# Minibinder mutations against an Immunity protein 30 domain-containing protein

The target is an Immunity protein 30 domain-containing protein from Cyanobacteriota.

Target sequence: MNQNNLLATLQENRLMQTEEQVTNFENALAEIAENPDENNLSAYHLILDDQCQQPEVMFSLIHFLESFDIEKQITAFIHVVPQLMITAPEWTRIIHNRILNDVSACGVYYQGLELIKRKNPHHFIYDLLEESVINQINYHIEGPRGILVGESPSLKRLQVNEVKK

Starting binder: MTERERALEYKDEFKGIILFFLEEKYERKNHTIEEYRKIVRGLLEIYKDQLPGIDLDDLVEEIIEEFQERMS

Co-folded model of the target and the binder:
């Protein structure tokens, strides 16, 4: 079983425009999950793509990424955010918000951001936080009836429930 | 760890992230203290489920006071 071949299968099928692409993606991901390779964490993140036509299936990749050691998964995420913002800005926001909704992940994230600040004082992670502030301000202006674009209450609720468990 | 202990740990961690963010915004543009309060309150509101039992208005003032000390 060759991890590079499985990774290529994920990459080739990630848009999920056909049932065959969904099946190939799901089978490759399941096989990777049998023997996950931490050295491929950055590559696994880069499979995310906002053009994917089956986001529920792509969310299985999020869960897979979250199954790794928390320091390693967050370190890899921080490292690849510049590339992710090109093809998967919405998935990047989802991961960012899931991190901030988990006390252990939040602490690791803070430590990682501190290290990056010392080396790269103007890092794009700040743009993610600014966008969150802007979206929250618009929500308050529209009142509780408004729906925040790009973030659903269901995802936010799931992150909270995982922490309480 | 109790729910209270977890909430306090999160508070300290997220306060660090917010302060880091405010310092970056301060360097890029100038805001009034009232605008900074609104920003902090907005961020806390997004993640308030991680802050059970913590008064968000008090936390906003705690963060703003620490921010002002860092900028002085």
């Amino acid at each position: 079983m060759n991890q590079n071949n499985l990774l290529a299968t994920l990459q080739e099928n990630r848009l999920m425009q056909t049932e065959e692409q969904v099946t190939n993606f799901e089978n490759a991901l399941a096989e990777i999950a049998e023997n996950p390779d931490e050295n491929n964490l950055s590559a696994y993140h880069l499979i995310l793509d906002d053009q994917c036509q089956q986001p529920e299936v792509m969310f299985s990749l999020i869960h897979f990424l979250e199954s790794f050691d928390i320091e390693k998964q967050i370190t890899a995420f921080i490292h690849v955010v510049p590339q992710l913002m090109i093809t998967a800005p919405e998935w990047t926001r989802i991961i960012h918000n899931r991190i901030l909704n988990d006390v252990s992940a939040c602490g690791v994230y803070y430590q990682g951001l501190e290290l990056i600040k010392r080396k790269n004082p103007h890092h794009f992670i700040y743009d993610l936080l600014e966008e969150s502030v802007i979206n929250q301000i618009n929500y308050h202006i529209e009142g509780p009836r408004g729906i925040l674009v790009g973030e659903s209450p269901s995802l936010k609720r799931l992150q909270v429930n995982e922490v309480k468990k | 760890m109790t729910e209270r202990e977890r909430a306090l740990e999160y508070k300290d961690e997220f306060k660090g992230i917010i302060l880091f963010f405010l310092e970056e915004k301060y360097e890029r543009k100038n805001h009034t203290i009232e605008e900074y309060r609104k920003i902090v309150r907005g961020l806390l509101e997004i993640y308030k489920d991680q802050l059970p039992g913590i008064d968000l208005d008090d936390l906003v003032e705690e963060i703003i006071e620490e921010f002002q000390e860092r900028m002085s």

Every structure and binding outcome here is predicted from a modelled interface, not measured.

## Trial 1: Glu13 to Ser

What happens when Glu13, in the binder's first helix, becomes a small serine?

Result: Predicted binding is much stronger, and this variant becomes the running best. Glutamate touches target Val103, Cys106 and Gly107, hydrogen bonding to the Gly107 backbone, while serine touches only Cys106. Improvement despite lost contacts suggests that a long, charged side chain fits poorly against this target helix.

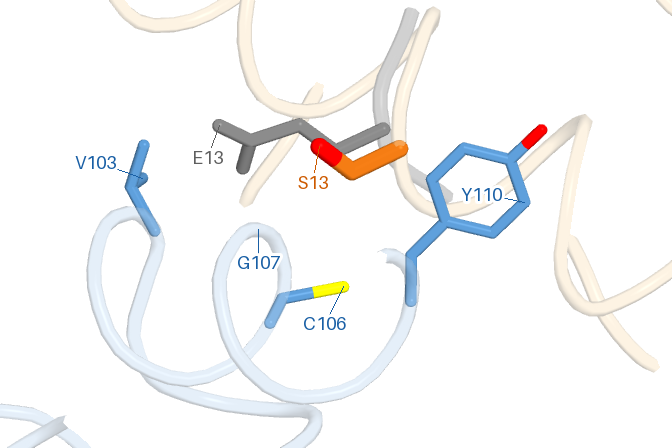
Glu13 to Ser, with the old side chain gray, the new one orange, and target Val103, Cys106, Gly107 and Tyr110 blue. The close-ups each come from a single predicted structure, whose polar contacts are dashed; a bond that most other predictions lack is treated as absent in the text.

## Trial 2: Phe20 to Leu

How does leucine compare with phenylalanine farther along that helix?

Result: It outperforms the running best in silico and is carried forward. Both residues meet target Tyr110, Leu113, Glu114 and Lys117, but leucine trades His122 for Tyr126, while binder Glu24 gains a hydrogen bond to target His122. The smaller hydrophobic group may settle more comfortably here.

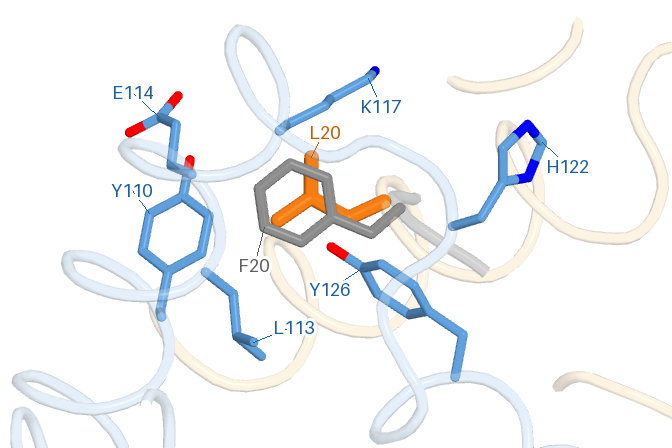
Phe20 to Leu among target Tyr110, Leu113, Glu114, Lys117, His122 and Tyr126.

## Trial 3: Phe21 to Trp

What does a larger ring do at the next position?

Result: Predicted binding is about the same, so Phe21 stays. Tryptophan keeps target Tyr126, Leu129 and Glu130 but loses Val133, while binder Leu43 gains contact with target Leu129. These changes may offset each other.

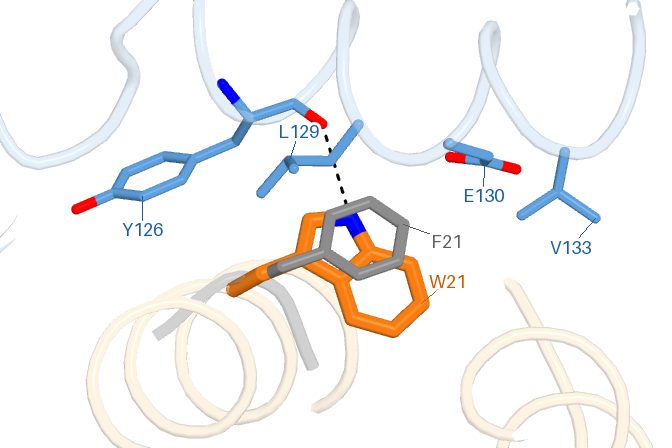
Phe21 to Trp beside target Tyr126, Leu129, Glu130 and Val133.

## Trial 4: Ile17 to Phe

How does an aromatic ring fare midway along the first helix?

Result: The modelled interface deteriorates sharply, and Ile17 is kept. Isoleucine rests against target Tyr109 and Tyr110. Phenylalanine loses Tyr110 and adds His96, Leu100, Leu113 and Leu129. Touching more residues need not mean fitting better, and the rigid ring may crowd the site.

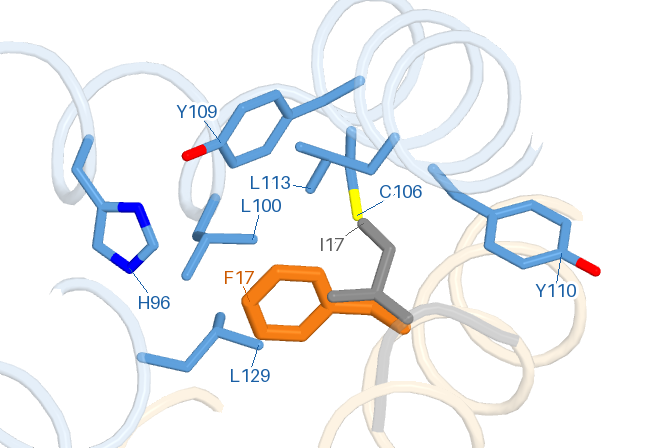
Ile17 to Phe with target His96, Leu100, Tyr109, Tyr110, Leu113 and Leu129.

## Trial 5: Glu45 to Lys

What follows from reversing a charge on the binder's second helix?

Result: Predicted binding is essentially unchanged, and Glu45 remains. Glutamate only grazes target Gln136 and lysine makes no lasting contact, so charge here seems to matter little.

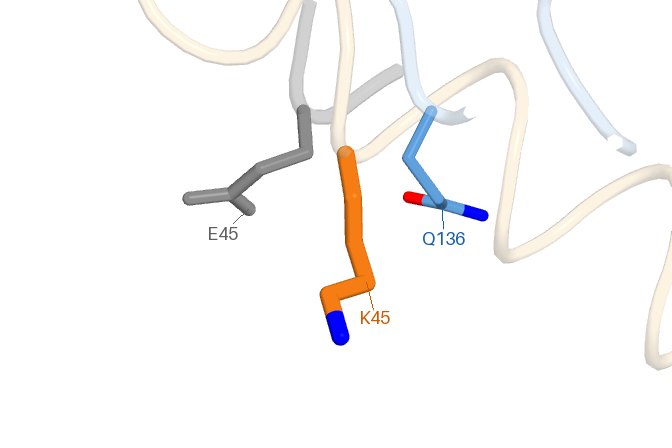
Glu45 to Lys near target Gln136.

## Trial 6: Ser13 to Val and Phe14 to Leu

What if these first-helix neighbours become valine and leucine together?

Result: The variant is expected to be a much weaker binder, and neither mutation is kept. Valine adds target Gly107 and Tyr110 to serine's Cys106 contact, while leucine loses phenylalanine's packing against target Leu100 and Cys106. Crowding at 13, a gap at 14, or both could be responsible.

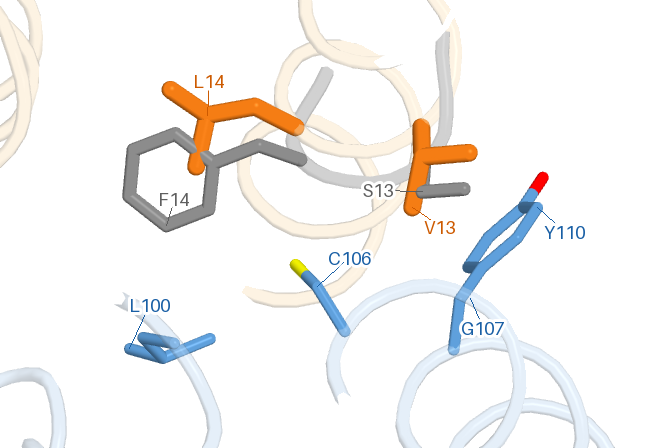
Ser13 to Val and Phe14 to Leu with target Leu100, Cys106, Gly107 and Tyr110.

## Trial 7: Gly16 to Pro

How does the design respond to proline in place of this first-helix glycine?

Result: It underperforms by a wide margin in silico, so Gly16 stays. Proline packs against target Tyr110, which glycine only brushes. However, proline lacks the backbone amide hydrogen that helices rely on, so it probably distorts this one.

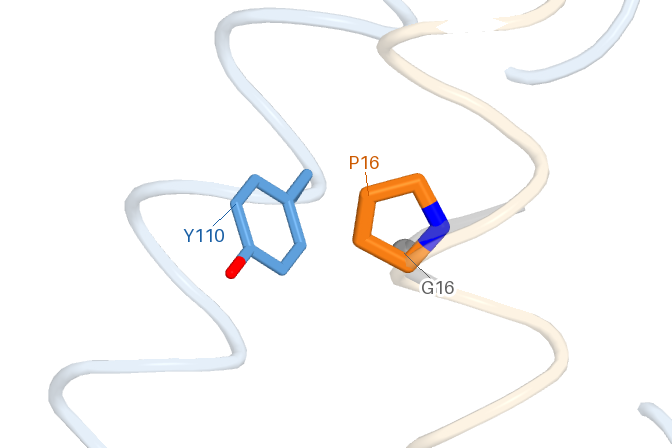
Gly16 to Pro beside target Tyr110.

## Trial 8: Glu23 to Phe and His31 to Leu

What comes of two hydrophobic replacements, at 23 in the first helix and 31 in the loop?

Result: The modelled interface improves, and both mutations join the running best. Glu23's salt bridge to target Lys117 disappears, and neither new residue holds a target contact, nor does the original His31. Elsewhere, binder Tyr26 gains a hydrogen bond to target Glu130, and binder Glu45 settles against target Gln136. The benefit appears indirect and cannot be assigned to either mutation.

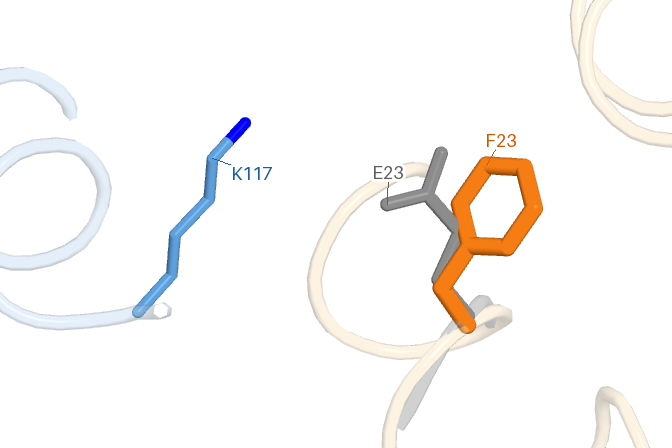
Glu23 to Phe near target Lys117.

## Trial 9: Tyr47 to Val

What happens when a compact valine replaces this second-helix tyrosine?

Result: Predicted binding is far weaker, and Tyr47 is retained. Tyrosine hydrogen bonds to target Asn97 and lies against Leu100 and Asn101. Valine reaches only Leu100, suggesting that tyrosine's length, its hydroxyl or both matter.

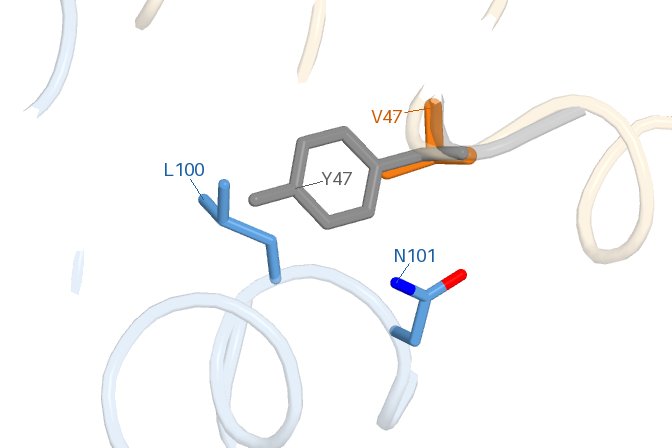
Tyr47 to Val with target Leu100 and Asn101, the old binder overlaid on the new pose.

## Trial 10: Leu20 to Trp

How does tryptophan fare at position 20 of the first helix?

Result: The variant greatly underperforms in silico, so Leu20 stays. Tryptophan keeps target Tyr110, Glu114, Lys117 and Tyr126 but loses Leu113. Since leucine also ranks above phenylalanine, the site seems to prefer a medium aliphatic side chain to a ring.

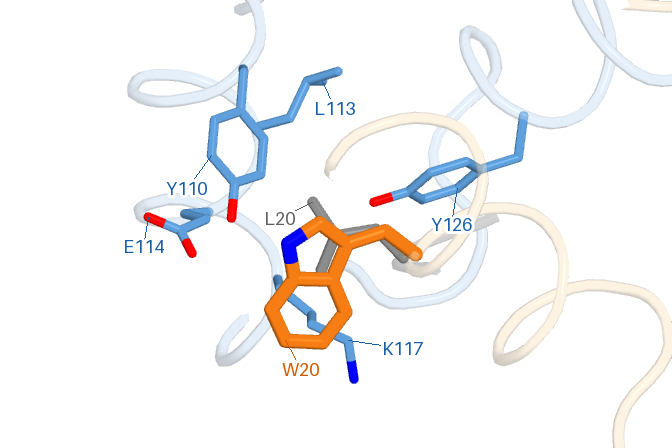
Leu20 to Trp among target Tyr110, Leu113, Glu114, Lys117 and Tyr126.

## Trial 11: Phe14 to Arg and Ile46 to Arg

What if each binder helix receives an arginine?

Result: A much weaker binder is expected, and the pair is dropped. Position 14 keeps target Cys106 but loses Leu100. Position 46 leaves target Ser132 and Gln136 and merely skims Asn97, and the binder shifts on the target. Charged groups probably suit these packing sites poorly, though their separate effects are unknown.

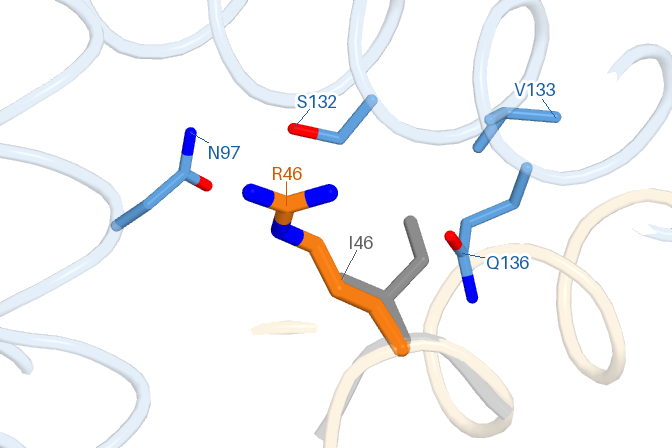
Ile46 to Arg with target Asn97, Ser132, Val133 and Gln136.

## Trial 12: Arg6 to Gln and Ser13 to Phe

How do glutamine at 6 and phenylalanine at 13 act together on the first helix?

Result: Predicted binding is much weaker, and the running best stands. Arg6 touches target Val103 and Ser13 touches target Cys106, but the variant cannot be placed reliably, so there are no new contacts to explain the drop.

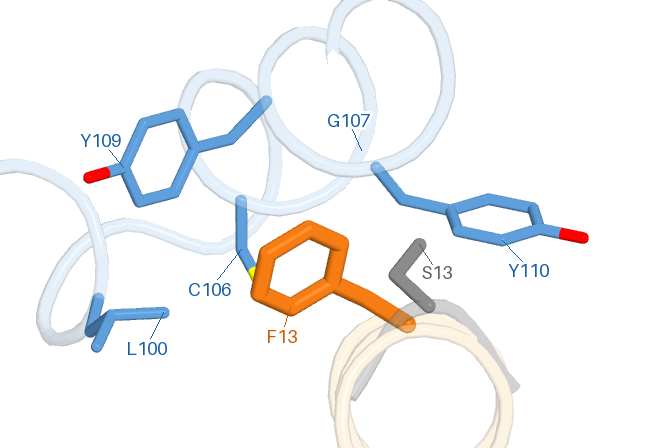
Ser13 to Phe near target Leu100, Cys106, Gly107, Tyr109 and Tyr110, the variant overlaid on the earlier design's pose.

## Trial 13: Glu24 to Trp

What does exchanging an acid for a large aromatic do late in the first helix?

Result: The two designs perform about equally in silico, and Glu24 remains. Tryptophan keeps target Tyr126 and swaps Pro121 for Glu130, while binder Lys25 loses its salt bridge to target Asp127 and some packing. Gains and losses may cancel.

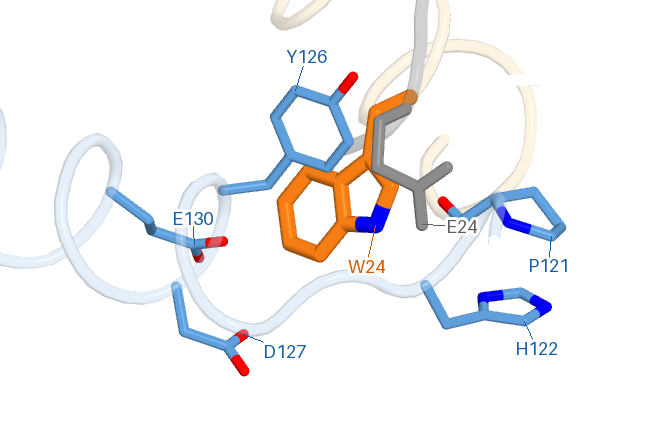
Glu24 to Trp with target Pro121, His122, Tyr126, Asp127 and Glu130.

## Trial 14: Tyr47 to Thr

How does threonine, which also carries a hydroxyl, compare with this second-helix tyrosine?

Result: The modelled interface deteriorates greatly, so Tyr47 stays. Threonine touches target Leu100 and Asn101 but, like valine, makes no hydrogen bond to Asn97. Both short residues probably lack the reach and packing surface of the ring.

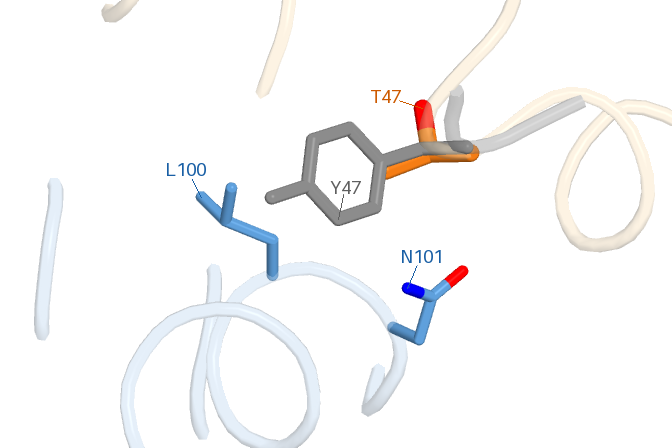
Tyr47 to Thr with target Leu100 and Asn101, the old binder overlaid on the new pose.

## Trial 15: Tyr10 to Val

What is the effect of valine in place of tyrosine early in the first helix?

Result: The variant is expected to be a far weaker binder and is set aside. Tyr10 hydrogen bonds to the backbone of target Leu100 and packs against Leu100, Val103 and Cys106. With valine no dependable binding arrangement emerges, which suggests that tyrosine acts as an anchor.

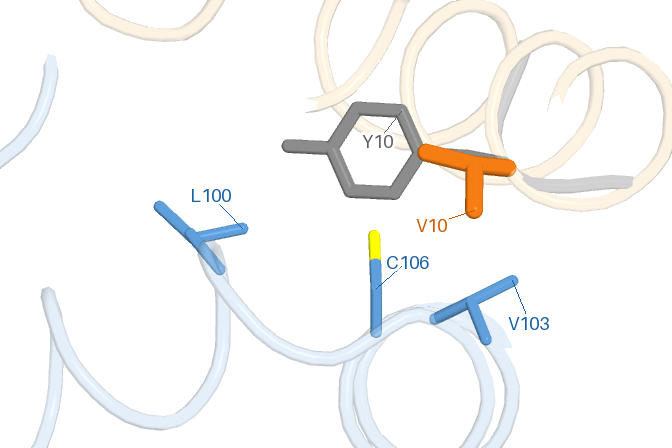
Tyr10 to Val with target Leu100, Val103 and Cys106, the variant overlaid on the earlier design's pose.

## Trial 16: Ser13 to Phe

What does phenylalanine at first-helix position 13 do on its own?

Result: Predicted binding is far weaker, and Ser13 is kept. Serine sits against target Cys106, whereas the variant's placement is again uncertain. This mutation is thus enough to cause a large drop without Arg6 to Gln, probably because the ring has no room.

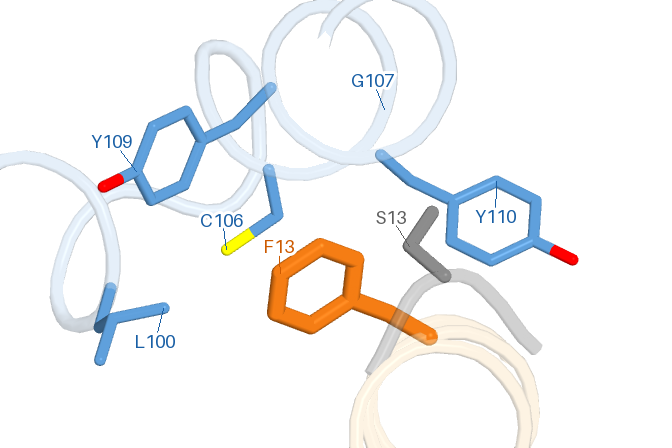
Ser13 to Phe near target Leu100, Cys106, Gly107, Tyr109 and Tyr110.

## Glu13 to Ser, Phe20 to Leu, Glu23 to Phe and His31 to Leu together

The best design overall is the trial 8 variant, which carries these four mutations. Its interface is modelled with confidence, and its predicted binding is much stronger than the starting binder's.

Final binder: MTERERALEYKDSFKGIILLFLFEKYERKNLTIEEYRKIVRGLLEIYKDQLPGIDLDDLVEEIIEEFQERMS

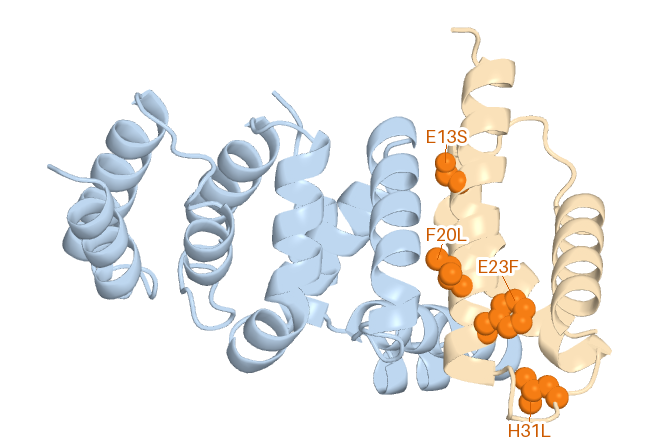
The final complex, with the target pale blue, the binder pale orange and side chains that differ from the start as orange spheres.

## What this target wants from a binder

The predictions favor aromatic residues around target Leu100: binder Tyr10 bonding to its backbone, Tyr47 reaching target Asn97, and probably Phe14, which is changed only in pairs. They also favor a small serine at binder position 13, facing target Cys106, and medium aliphatic side chains at 17 and 20, against target Tyr110. Binder position 21 accepts phenylalanine or tryptophan, while Ile39, Leu43 and Ile46 add hydrophobic packing along the target helix bearing Val133. Binder Lys25 and Tyr26 provide polar partners for target Glu130.

Binder positions 24 and 45 tolerate the replacements tried. The predictions argue against bulk at 13, rings at 17 or 20, proline at 16, short side chains at 10 or 47, and paired arginines at 14 and 46.